The target, a BRO-N domain-containing protein from Staphylococcus (possibly just one domain of it): MIKQIFNDKEIRFIEKEDEYWAVAGDVAKVLGYSHTPHMTRLLDESEKAVHNVVTVKGKQNAVIILEIGIYEAIWNSRRDEAQEF

The starting antibody Fv: VH: QVQLVQSGAEVKKPGSSVKVSCKASGYTFTKYLINWVRQAPGQGLEWMGRVMPDAGGADYAEKFKKRVTITADKSTSTAYMELSSLRSEDTAVYYCARRDLSRGGSSYWGQGTLVTVSS VL: EIVLTQSPDFQSVTPKEKVTITCSANSAIVFFYWYQQKPDQSPKLWVHGATKLQSGVPSRFSGSGSGTDFTLTINSLEAEDAATYYCHHSDFLPSTFGGGTKVEIK

Predicted complex (target, then binder):
């Protein structure tokens, strides 16, 4: 597990199948989504998965997304702002 | 199978604009980001920006943000990079590259387009 | 902006000798790559994920490092390895390349 800081918030990255995947909840916090599913439901199924993440509360299933999913989430946020007109 | 074919070399005068095309084939155009990278003679690679062909949005390097427009035409599977207010230091080879989905690098590049800016 | 600093700018190396290329970032990065470029050719993706060789890349190449310090190694230089090597990051905001390292056969 690799951690990286973006805009003073931590994003956790997990290596899976020779790819780096971000914990979707961390990305959602950085981008200002109130609920992670609001971000992830806009992404292709090939760009997201469920992964077991060990926390202080035990093992929890979390949605993880490929790097390309992060770019799509950023753009979806910008497009939603533009399309509100 | 995947191919990116760029438009031909151009000679431009300072102050003009250039629009380079990048025609994609062999894959679903709207599912992949297209990056634009340039290389001045004898110099290194310089990222200019990218477009998401599905949404049509683009991100730019700060250096180019005021002069570059990157677009995509879904109906022709073609990405475009337009650089305005050309200067002699914009003389470079301009590349398009497709971003890989699962690994994040760019395995597929166009052949490059030489743009020469001279008076 | 993340700045990638490659070292050295240039190496002239006897065949079969070891080549070491370094790339240092001014802040931690996750999405790190090496590209190989020969004269008059488009860059080729060579290493992804800092350590994983692309298909067709000879096993004499290896990538290492994480966070801010990355290394590309050629353990026994072959003539076909003479090229310029670029490090690259593609974190989800502006991406950048290192300045490049030109490797020549002595």
């Amino acid at each position: 597990m690799i951690k990286q800081i973006f805009n003073d918030k931590e994003i956790r990255f997990i290596e899976k199948e020779d790819e780096y995947w971000a914990v979707a909840g961390d990305v959602a916090k950085v981008l200002g989504y109130s609920h992670t599913p609001h971000m992830t439901r806009l992404l292709d199924e090939s760009e997201k998965a469920v992964h077991n993440v060990v926390t202080v509360k035990g093992k929890q299933n979390a949605v993880i997304i490929l790097e390309i999913g992060i770019y799509e989430a950023i753009w979806n946020s910008r497009r939603d702002e533009a399309q509100e007109f | 199978q995947v191919q990116l074919v760029q438009s031909g070399a151009e000679v431009k005068k300072p102050g003009s604009s250039v629009k380079v095309s990048c025609k994609a084939s062999g894959y679903t155009f709207t599912k992949y980001l297209i990056n634009w990278v340039r290389q001045a003679p004898g110099q290194g690679l310089e990222w200019m920006g990218r477009v998401m062909p599905d949404a049509g949005g683009a991100d730019y390097a700060e250096k180019f943000k005021k002069r570059v427009t990157i677009t995509a035409d879904k109906s022709t599977s073609t990405a475009y990079m337009e650089l305005s207010s050309l200067r002699s230091e914009d003389t470079a080879v301009y590349y398009c590259a497709r971003r890989d989905l699962s690994r994040g690098g760019s395995s597929y590049w166009g052949q490059g387009t030489l743009v020469t800016v001279s008076s | 902006e993340i700045v990638l600093t490659q070292s050295p700018d240039f190496q002239s190396v006897t065949p079969k000798e070891k080549v070491t290329i370094t790339c240092s970032a001014n802040s931690a990065i996750v999405f790190f790559y090496w590209y190989q470029q020969k004269p008059d050719q488009s860059p080729k993706l060579w290493v992804h994920g800092a350590t994983k060789l692309q298909s067709g890349v000879p096993s004499r190449f290896s990538g290492s490092g994480s966070g801010t310090d990355f290394t590309l190694t050629i353990n026994s230089l072959e003539a076909e390895d003479a090229a310029t090597y670029y490090c690259h990051h593609s974190d989800f905001l502006p991406s950048t390349f290192g300045g490049g390292t030109k490797v020549e056969i002595k």

The site centered on a helical stretch of the target carrying Glu67, Ile68, Ile70, Tyr71, Ile74, Trp75 and Arg78, beside strands that supplied Gln4, Phe6, Ile11, Phe13 and Tyr20. In the starting design, the light chain covered the strands and set its Phe92 between strand and helix residues. The heavy chain lay against target Ile68, Tyr71 and Trp75, with salt bridges to target Asp44, Glu67 and Arg78.

All structures and outcomes here were predicted by a structural model, so they are plausible but have not been checked by experiment. Numbering is sequential along each chain and follows no antibody scheme. Each variant was built on, and compared with, the best design up to that point, called the incumbent.

Aspartate in place of light-chain Phe92, in CDR-L3, was computed to be unfavorable. The phenyl ring had nestled among target Phe6, Ile11, Ile70, Tyr71 and Ile74, and with aspartate the model could not place the antibody reliably. A short carboxylate would probably leave that hydrophobic pocket unfilled, and would have to shed water with no opposite charge to compensate.

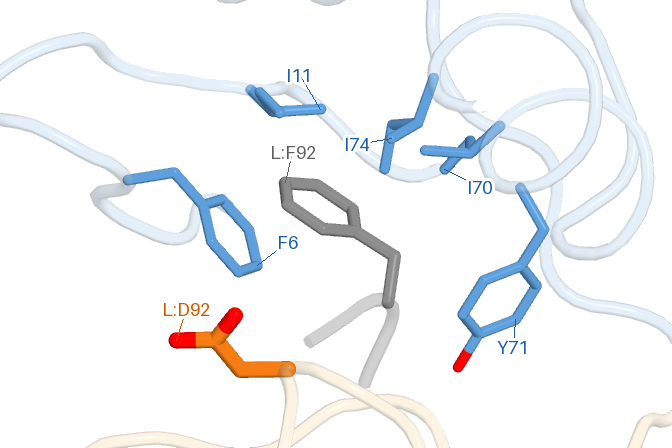
Aspartate (orange) in place of light-chain Phe92 (gray), laid onto the earlier pose, with target Phe6, Ile11, Ile70, Tyr71 and Ile74 in blue. Only one of the repeated predictions is pictured each time, with dashes for its possible hydrogen bonds; the text goes by what most predictions agree on, which may be fewer bonds.

Tryptophan in place of heavy-chain Arg50, in CDR-H2, left the prediction about level. Arginine had both pressed against target Tyr71 and hydrogen-bonded to it, whereas tryptophan kept only the packing. Light-chain Val30 also lost target Phe13, and light-chain Asp91 lost its backbone hydrogen bond to Tyr71. The broad indole may have made up for these losses.

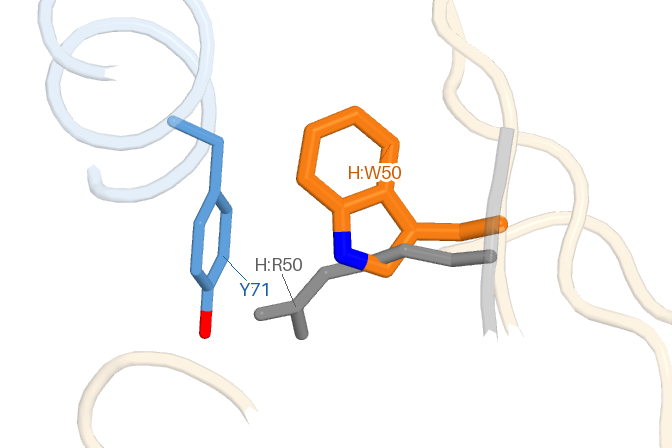
Tryptophan in place of heavy-chain Arg50, beside target Tyr71.

With phenylalanine in place of heavy-chain Ala55, also in CDR-H2, the modelled interaction hardly changed. Alanine already touched target Trp75, and the ring extended that contact to target Arg79. Covering more surface at this end of the site apparently added little.

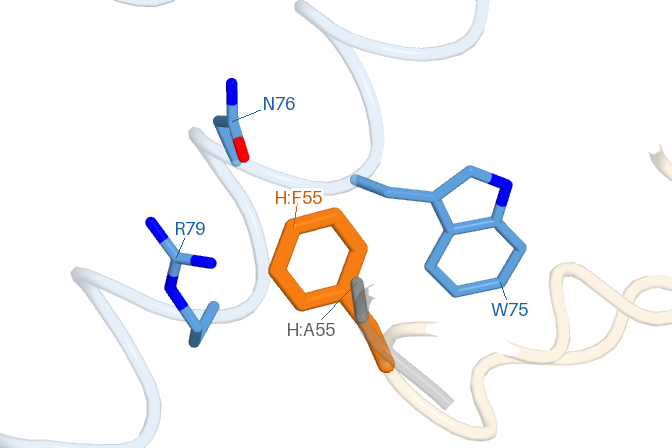
Phenylalanine in place of heavy-chain Ala55, with target Trp75, Asn76 and Arg79.

Proline in place of heavy-chain Leu101, in CDR-H3, was predicted to bind about as tightly as the incumbent. Leucine had rested on target Ile68, while proline made no lasting contact. Heavy-chain Met52 picked up Ile68, which may explain why the loss was tolerated.

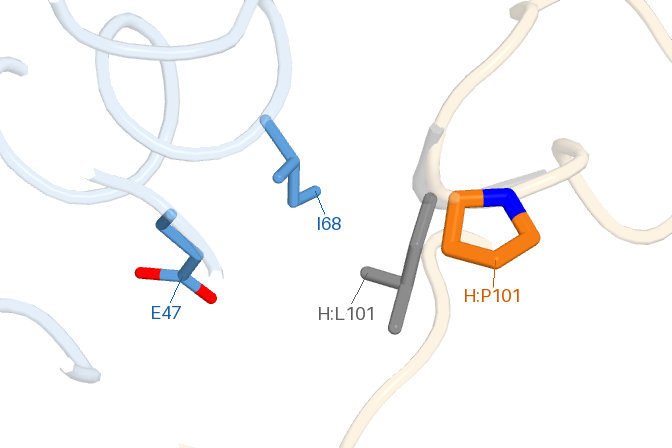
Proline in place of heavy-chain Leu101, with target Glu47 and Ile68.

Phenylalanine in place of light-chain Lys52, in CDR-L2, was computed to be neutral. A salt bridge to target Glu15 gave way to packing against Glu15 and Asp18. Water competes for exposed charges, so that bridge may have been worth no more than the new contact.

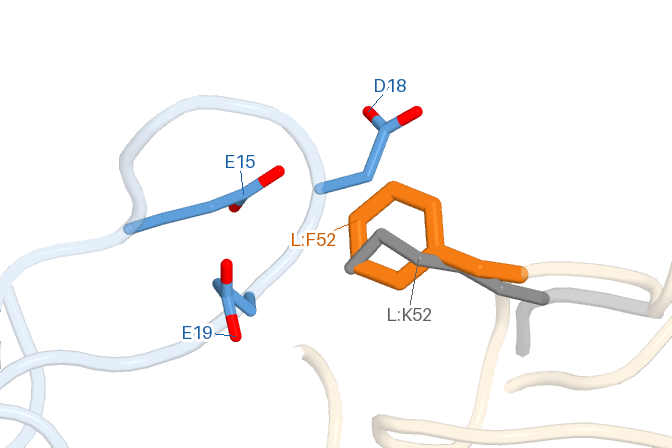
Phenylalanine in place of light-chain Lys52, with target Glu15, Asp18 and Glu19.

The variant with tryptophan in place of light-chain Phe31, in CDR-L1, came out even in the prediction. Both rings lay against target Phe13, Tyr20 and Glu67, although light-chain Ser90 lost its backbone hydrogen bond to target Tyr71. The larger aromatic seemed to do the same job as the smaller one.

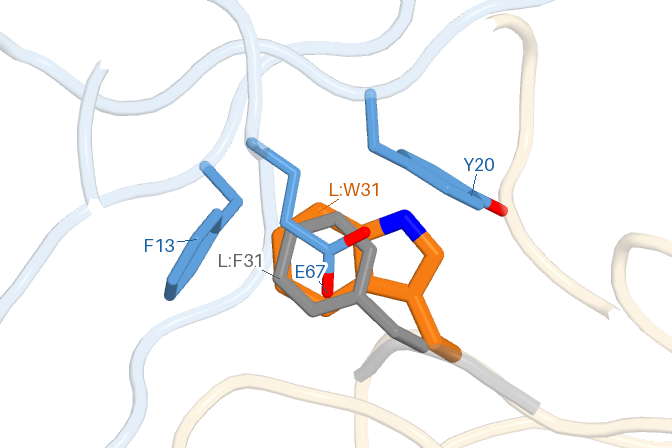
Tryptophan in place of light-chain Phe31, with target Phe13, Tyr20 and Glu67.

Threonine in place of light-chain Val30, one position earlier, made binding neither more nor less likely, by the model. Valine had touched target Gln4 and Phe13. Threonine, similar in shape but bearing a hydroxyl, hydrogen-bonded to Gln4 and touched target Ile2. Any gain may have been cancelled elsewhere, since heavy-chain Asp54 came near the like-charged target Glu72 and light-chain Phe92 lost target Ile74.

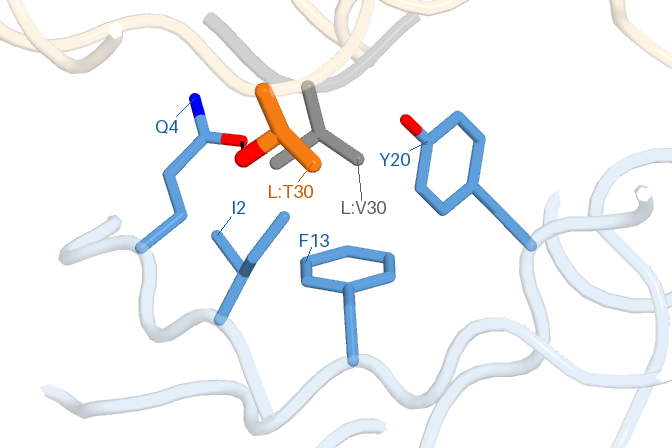
Threonine in place of light-chain Val30, with target Ile2, Gln4, Phe13 and Tyr20.

Asparagine in place of heavy-chain Leu33, in CDR-H1, made the antibody less likely to bind, by the model. Leucine had covered target Ile68 and Tyr71, and the variant settled into no dependable binding arrangement. The two side chains are close in size, so the likely problem was a polar amide facing a nonpolar patch of helix.

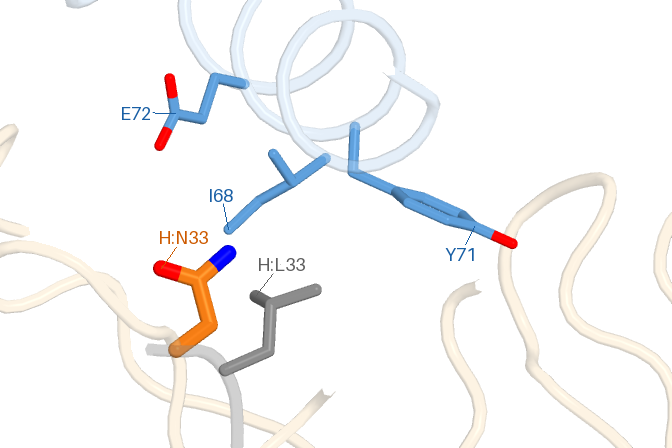
Asparagine in place of heavy-chain Leu33, with target Ile68, Tyr71 and Glu72.

Tyrosine in place of light-chain Ile29, in CDR-L1, made no clear difference to predicted binding. Either residue only grazed target Gln4, so the ring found no new partner. Light-chain Ala28 and Ser90 lost backbone hydrogen bonds to the target, light-chain Phe31 lost target Glu67, and heavy-chain Asp54 approached target Glu72, all at little apparent cost.

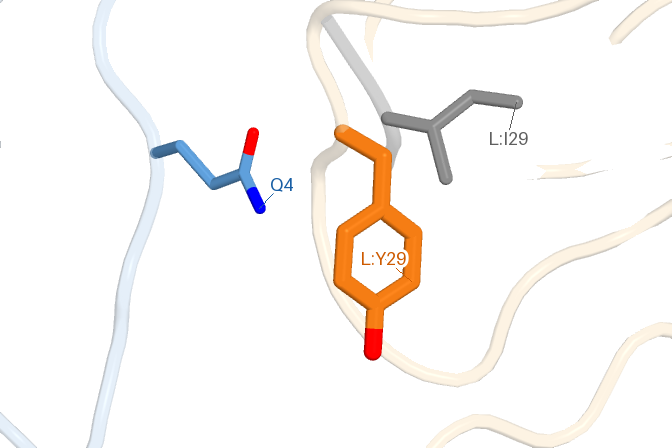
Tyrosine in place of light-chain Ile29, near target Gln4.

Threonine in place of light-chain Pro94, in CDR-L3, came out ahead in the prediction, and this variant replaced the starting design as the incumbent. Neither residue held a contact with the target. Light-chain Ile29 now packed against target Gln4 instead of light-chain Val30 doing so, and the backbone hydrogen bonds from light-chain Ala28 and Ser90 disappeared. These shifts did not explain the gain. Removing proline's backbone restriction may have let the loop carrying Phe92 sit more comfortably.

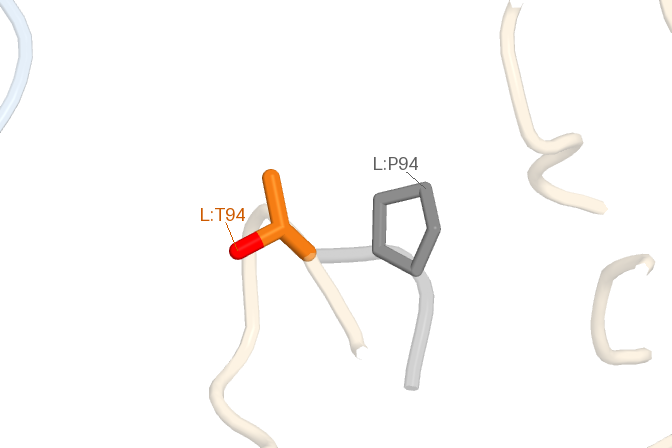
Threonine in place of light-chain Pro94, with no target residue close enough to draw.

With tyrosine in place of light-chain Phe92, the modelled interaction got weaker. In the incumbent, phenylalanine contacted target Phe6, Ile11, Val30, Ile70, Tyr71 and Ile74 and made a backbone hydrogen bond to Tyr71. Tyrosine gained target Phe13 but gave up Ile11, Val30 and that bond. Hydrogen bonds from heavy-chain Arg50 to target Tyr71 and from light-chain Asp91 to target Gln4 also went. The pocket probably could not accommodate even a hydroxyl without displacing the ring, in keeping with the aspartate result.

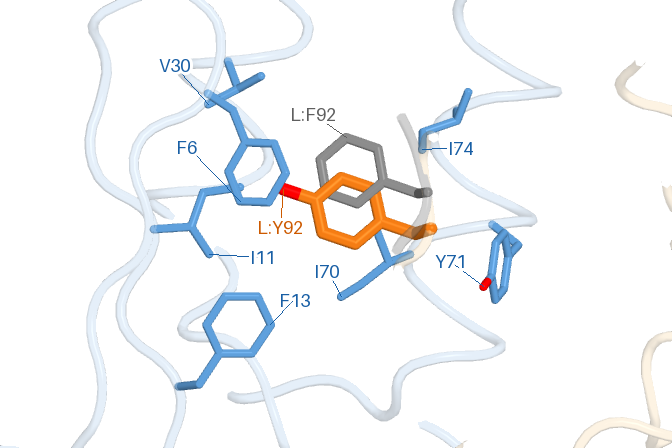
Tyrosine in place of light-chain Phe92, among target Phe6, Ile11, Phe13, Val30, Ile70, Tyr71 and Ile74.

Arginine in place of light-chain Gly49, in CDR-L2, was computed to be neither favorable nor unfavorable. Glycine had scarcely reached target Tyr20, whereas arginine lay against it. The cost of ordering a long, flexible side chain may have absorbed the benefit.

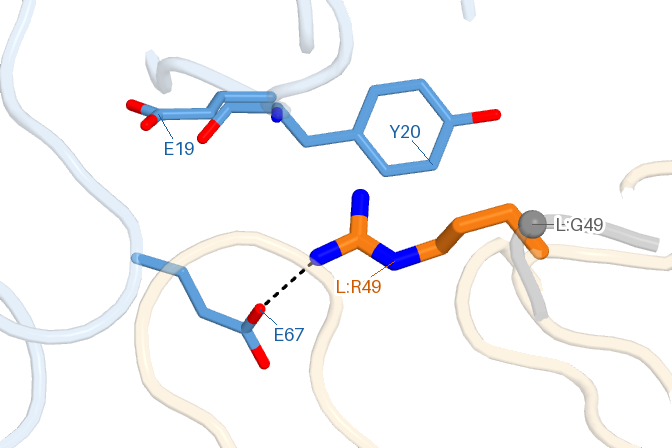
Arginine in place of light-chain Gly49, with target Glu19, Tyr20 and Glu67.

Phenylalanine in place of heavy-chain Met52, in CDR-H2, roughly tied with the incumbent in the prediction. Methionine at this stage touched target Trp75, and the ring reached Tyr71 and Arg78 as well. As at heavy-chain position 55, extra aromatic contact near Trp75 brought no evident return.

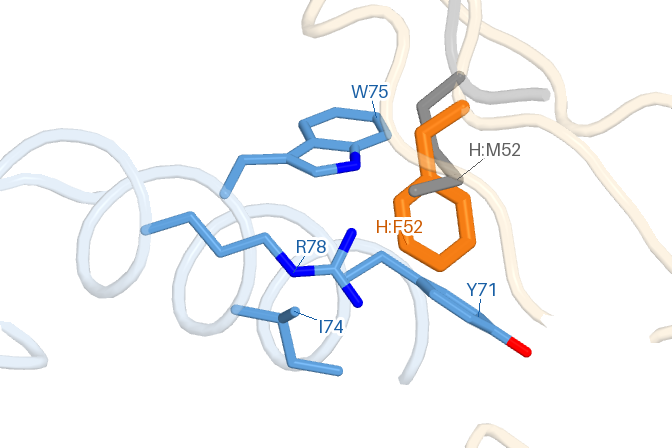
Phenylalanine in place of heavy-chain Met52, with target Tyr71, Ile74, Trp75 and Arg78.

Arginine in place of light-chain Lys52 left the modelled interaction about as strong as before. Lysine in the incumbent bridged to target Glu15 and Asp18, while arginine paired only with Glu15, and light-chain Ile29 slipped off target Gln4. Together with the earlier phenylalanine, this suggested a permissive position.

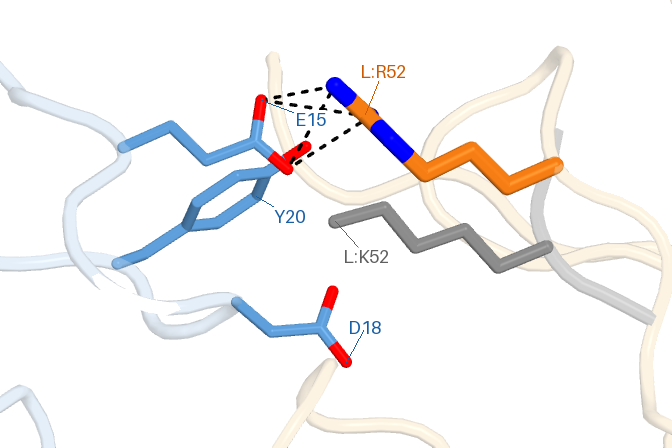
Arginine in place of light-chain Lys52, with target Glu15, Asp18 and Tyr20.

The variant with serine in place of heavy-chain Gly104, in CDR-H3, was predicted to bind much more tightly and became the incumbent. Glycine had only brushed target Glu67, and serine had no consistent target partner. Elsewhere, heavy-chain Asp54 gained a salt bridge to target Arg79, heavy-chain Leu101 reached target Tyr71, and light-chain Phe92 reached target Leu31. Packing was lost between heavy-chain Arg50 and Tyr71, and between light-chain Phe31 and target Tyr20. Serine allows fewer backbone conformations than glycine, so it may have steadied the loop and seated the hydrophobic contacts better.

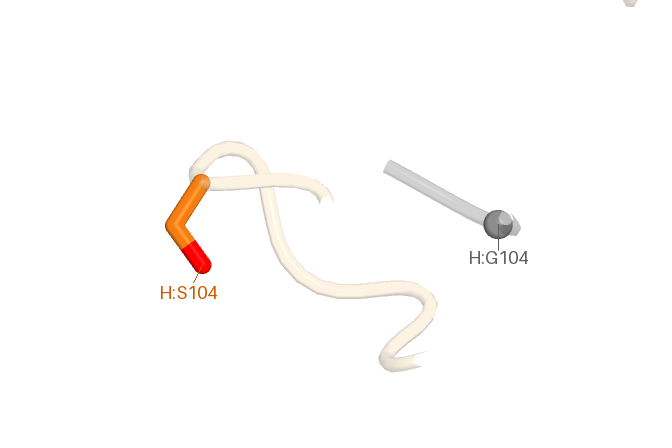
Serine in place of heavy-chain Gly104, with the old binder laid onto the new pose and no target residue near enough to draw.

Methionine in place of light-chain Phe31 fell far behind in the prediction. It kept the ring's contacts with target Phe13 and Glu67 and even added Tyr20, but light-chain Phe92 lost target Leu31 and heavy-chain Leu33 lost target Trp75. Since tryptophan had been tolerated here in the starting design, a flat, rigid ring probably gave support that a flexible chain could not, despite touching the same residues.

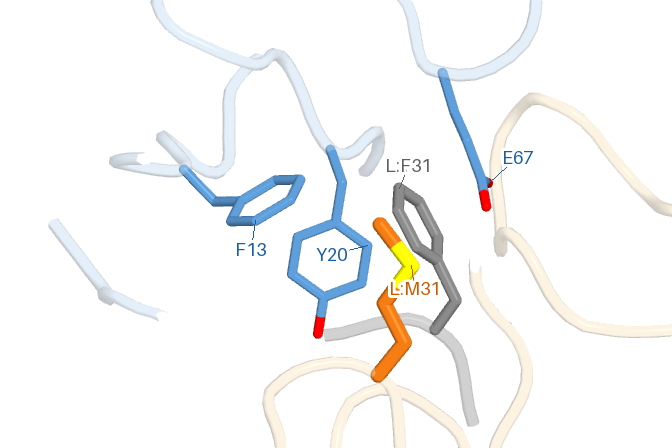
Methionine in place of light-chain Phe31, with target Phe13, Tyr20 and Glu67.

Serine in place of heavy-chain Phe29, in CDR-H1, was computed to be favorable and was kept. Neither side chain steadily engaged the target. Heavy-chain Met52 regained target Tyr71, while heavy-chain Leu33, Asp54 and Arg103 lost contacts with target Trp75, Arg79 and Glu19, respectively. The contacts did not account for the improvement. A phenylalanine here usually points into the antibody's own core, so the edit may have reshaped the loop.

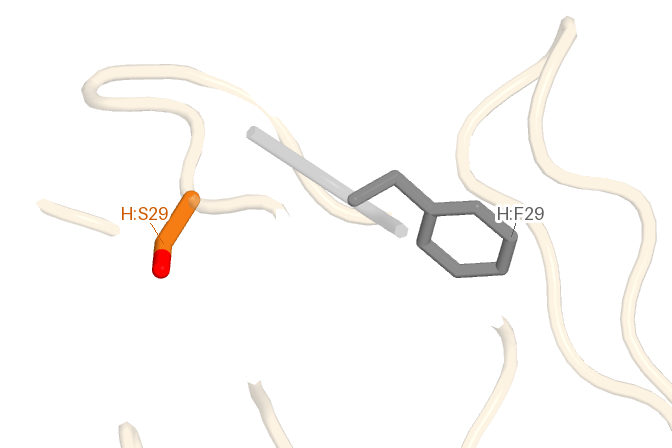
Serine in place of heavy-chain Phe29, with the old binder laid onto the new pose and no target residue within drawing range.

The best design overall thus carried light-chain Thr94 with heavy-chain Ser104 and Ser29. It came out far ahead of the start in the prediction, with a confidently modelled interface.

Its sequence: VH: QVQLVQSGAEVKKPGSSVKVSCKASGYTSTKYLINWVRQAPGQGLEWMGRVMPDAGGADYAEKFKKRVTITADKSTSTAYMELSSLRSEDTAVYYCARRDLSRSGSSYWGQGTLVTVSS VL: EIVLTQSPDFQSVTPKEKVTITCSANSAIVFFYWYQQKPDQSPKLWVHGATKLQSGVPSRFSGSGSGTDFTLTINSLEAEDAATYYCHHSDFLTSTFGGGTKVEIK

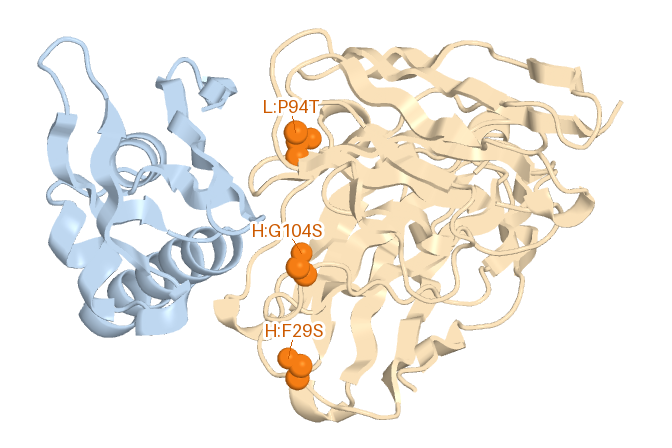
The whole final complex, with the target in pale blue, the antibody in pale orange and the side chains that differ from the start as orange spheres.

For this target, the predictions favored phenylalanine at light-chain 92, filling the pocket of target Phe6, Ile11, Val30, Leu31, Ile70, Tyr71 and Ile74. They also favored an aromatic ring at light-chain 31 against target Phe13, and a nonpolar residue such as leucine at heavy-chain 33 against target Tyr71. Around these, the best design kept salt bridges from heavy-chain Arg99 and Asp59 to target Glu67 and Arg78, and a hydrogen bond from light-chain Asp91 to target Gln4, though no edit tested those residues.

The changes to avoid, by the model, were a charge or hydroxyl at light-chain 92, a polar amide at heavy-chain 33, and a flexible chain at light-chain 31. Larger side chains at heavy-chain 50, 52 and 55 or light-chain 49 and 52 were tolerated but gained nothing. What the predictions rewarded was keeping the hydrophobic anchors and placing small polar residues at light-chain 94 and heavy-chain 104 and 29, loop positions that probably helped indirectly by changing how those anchors met the target.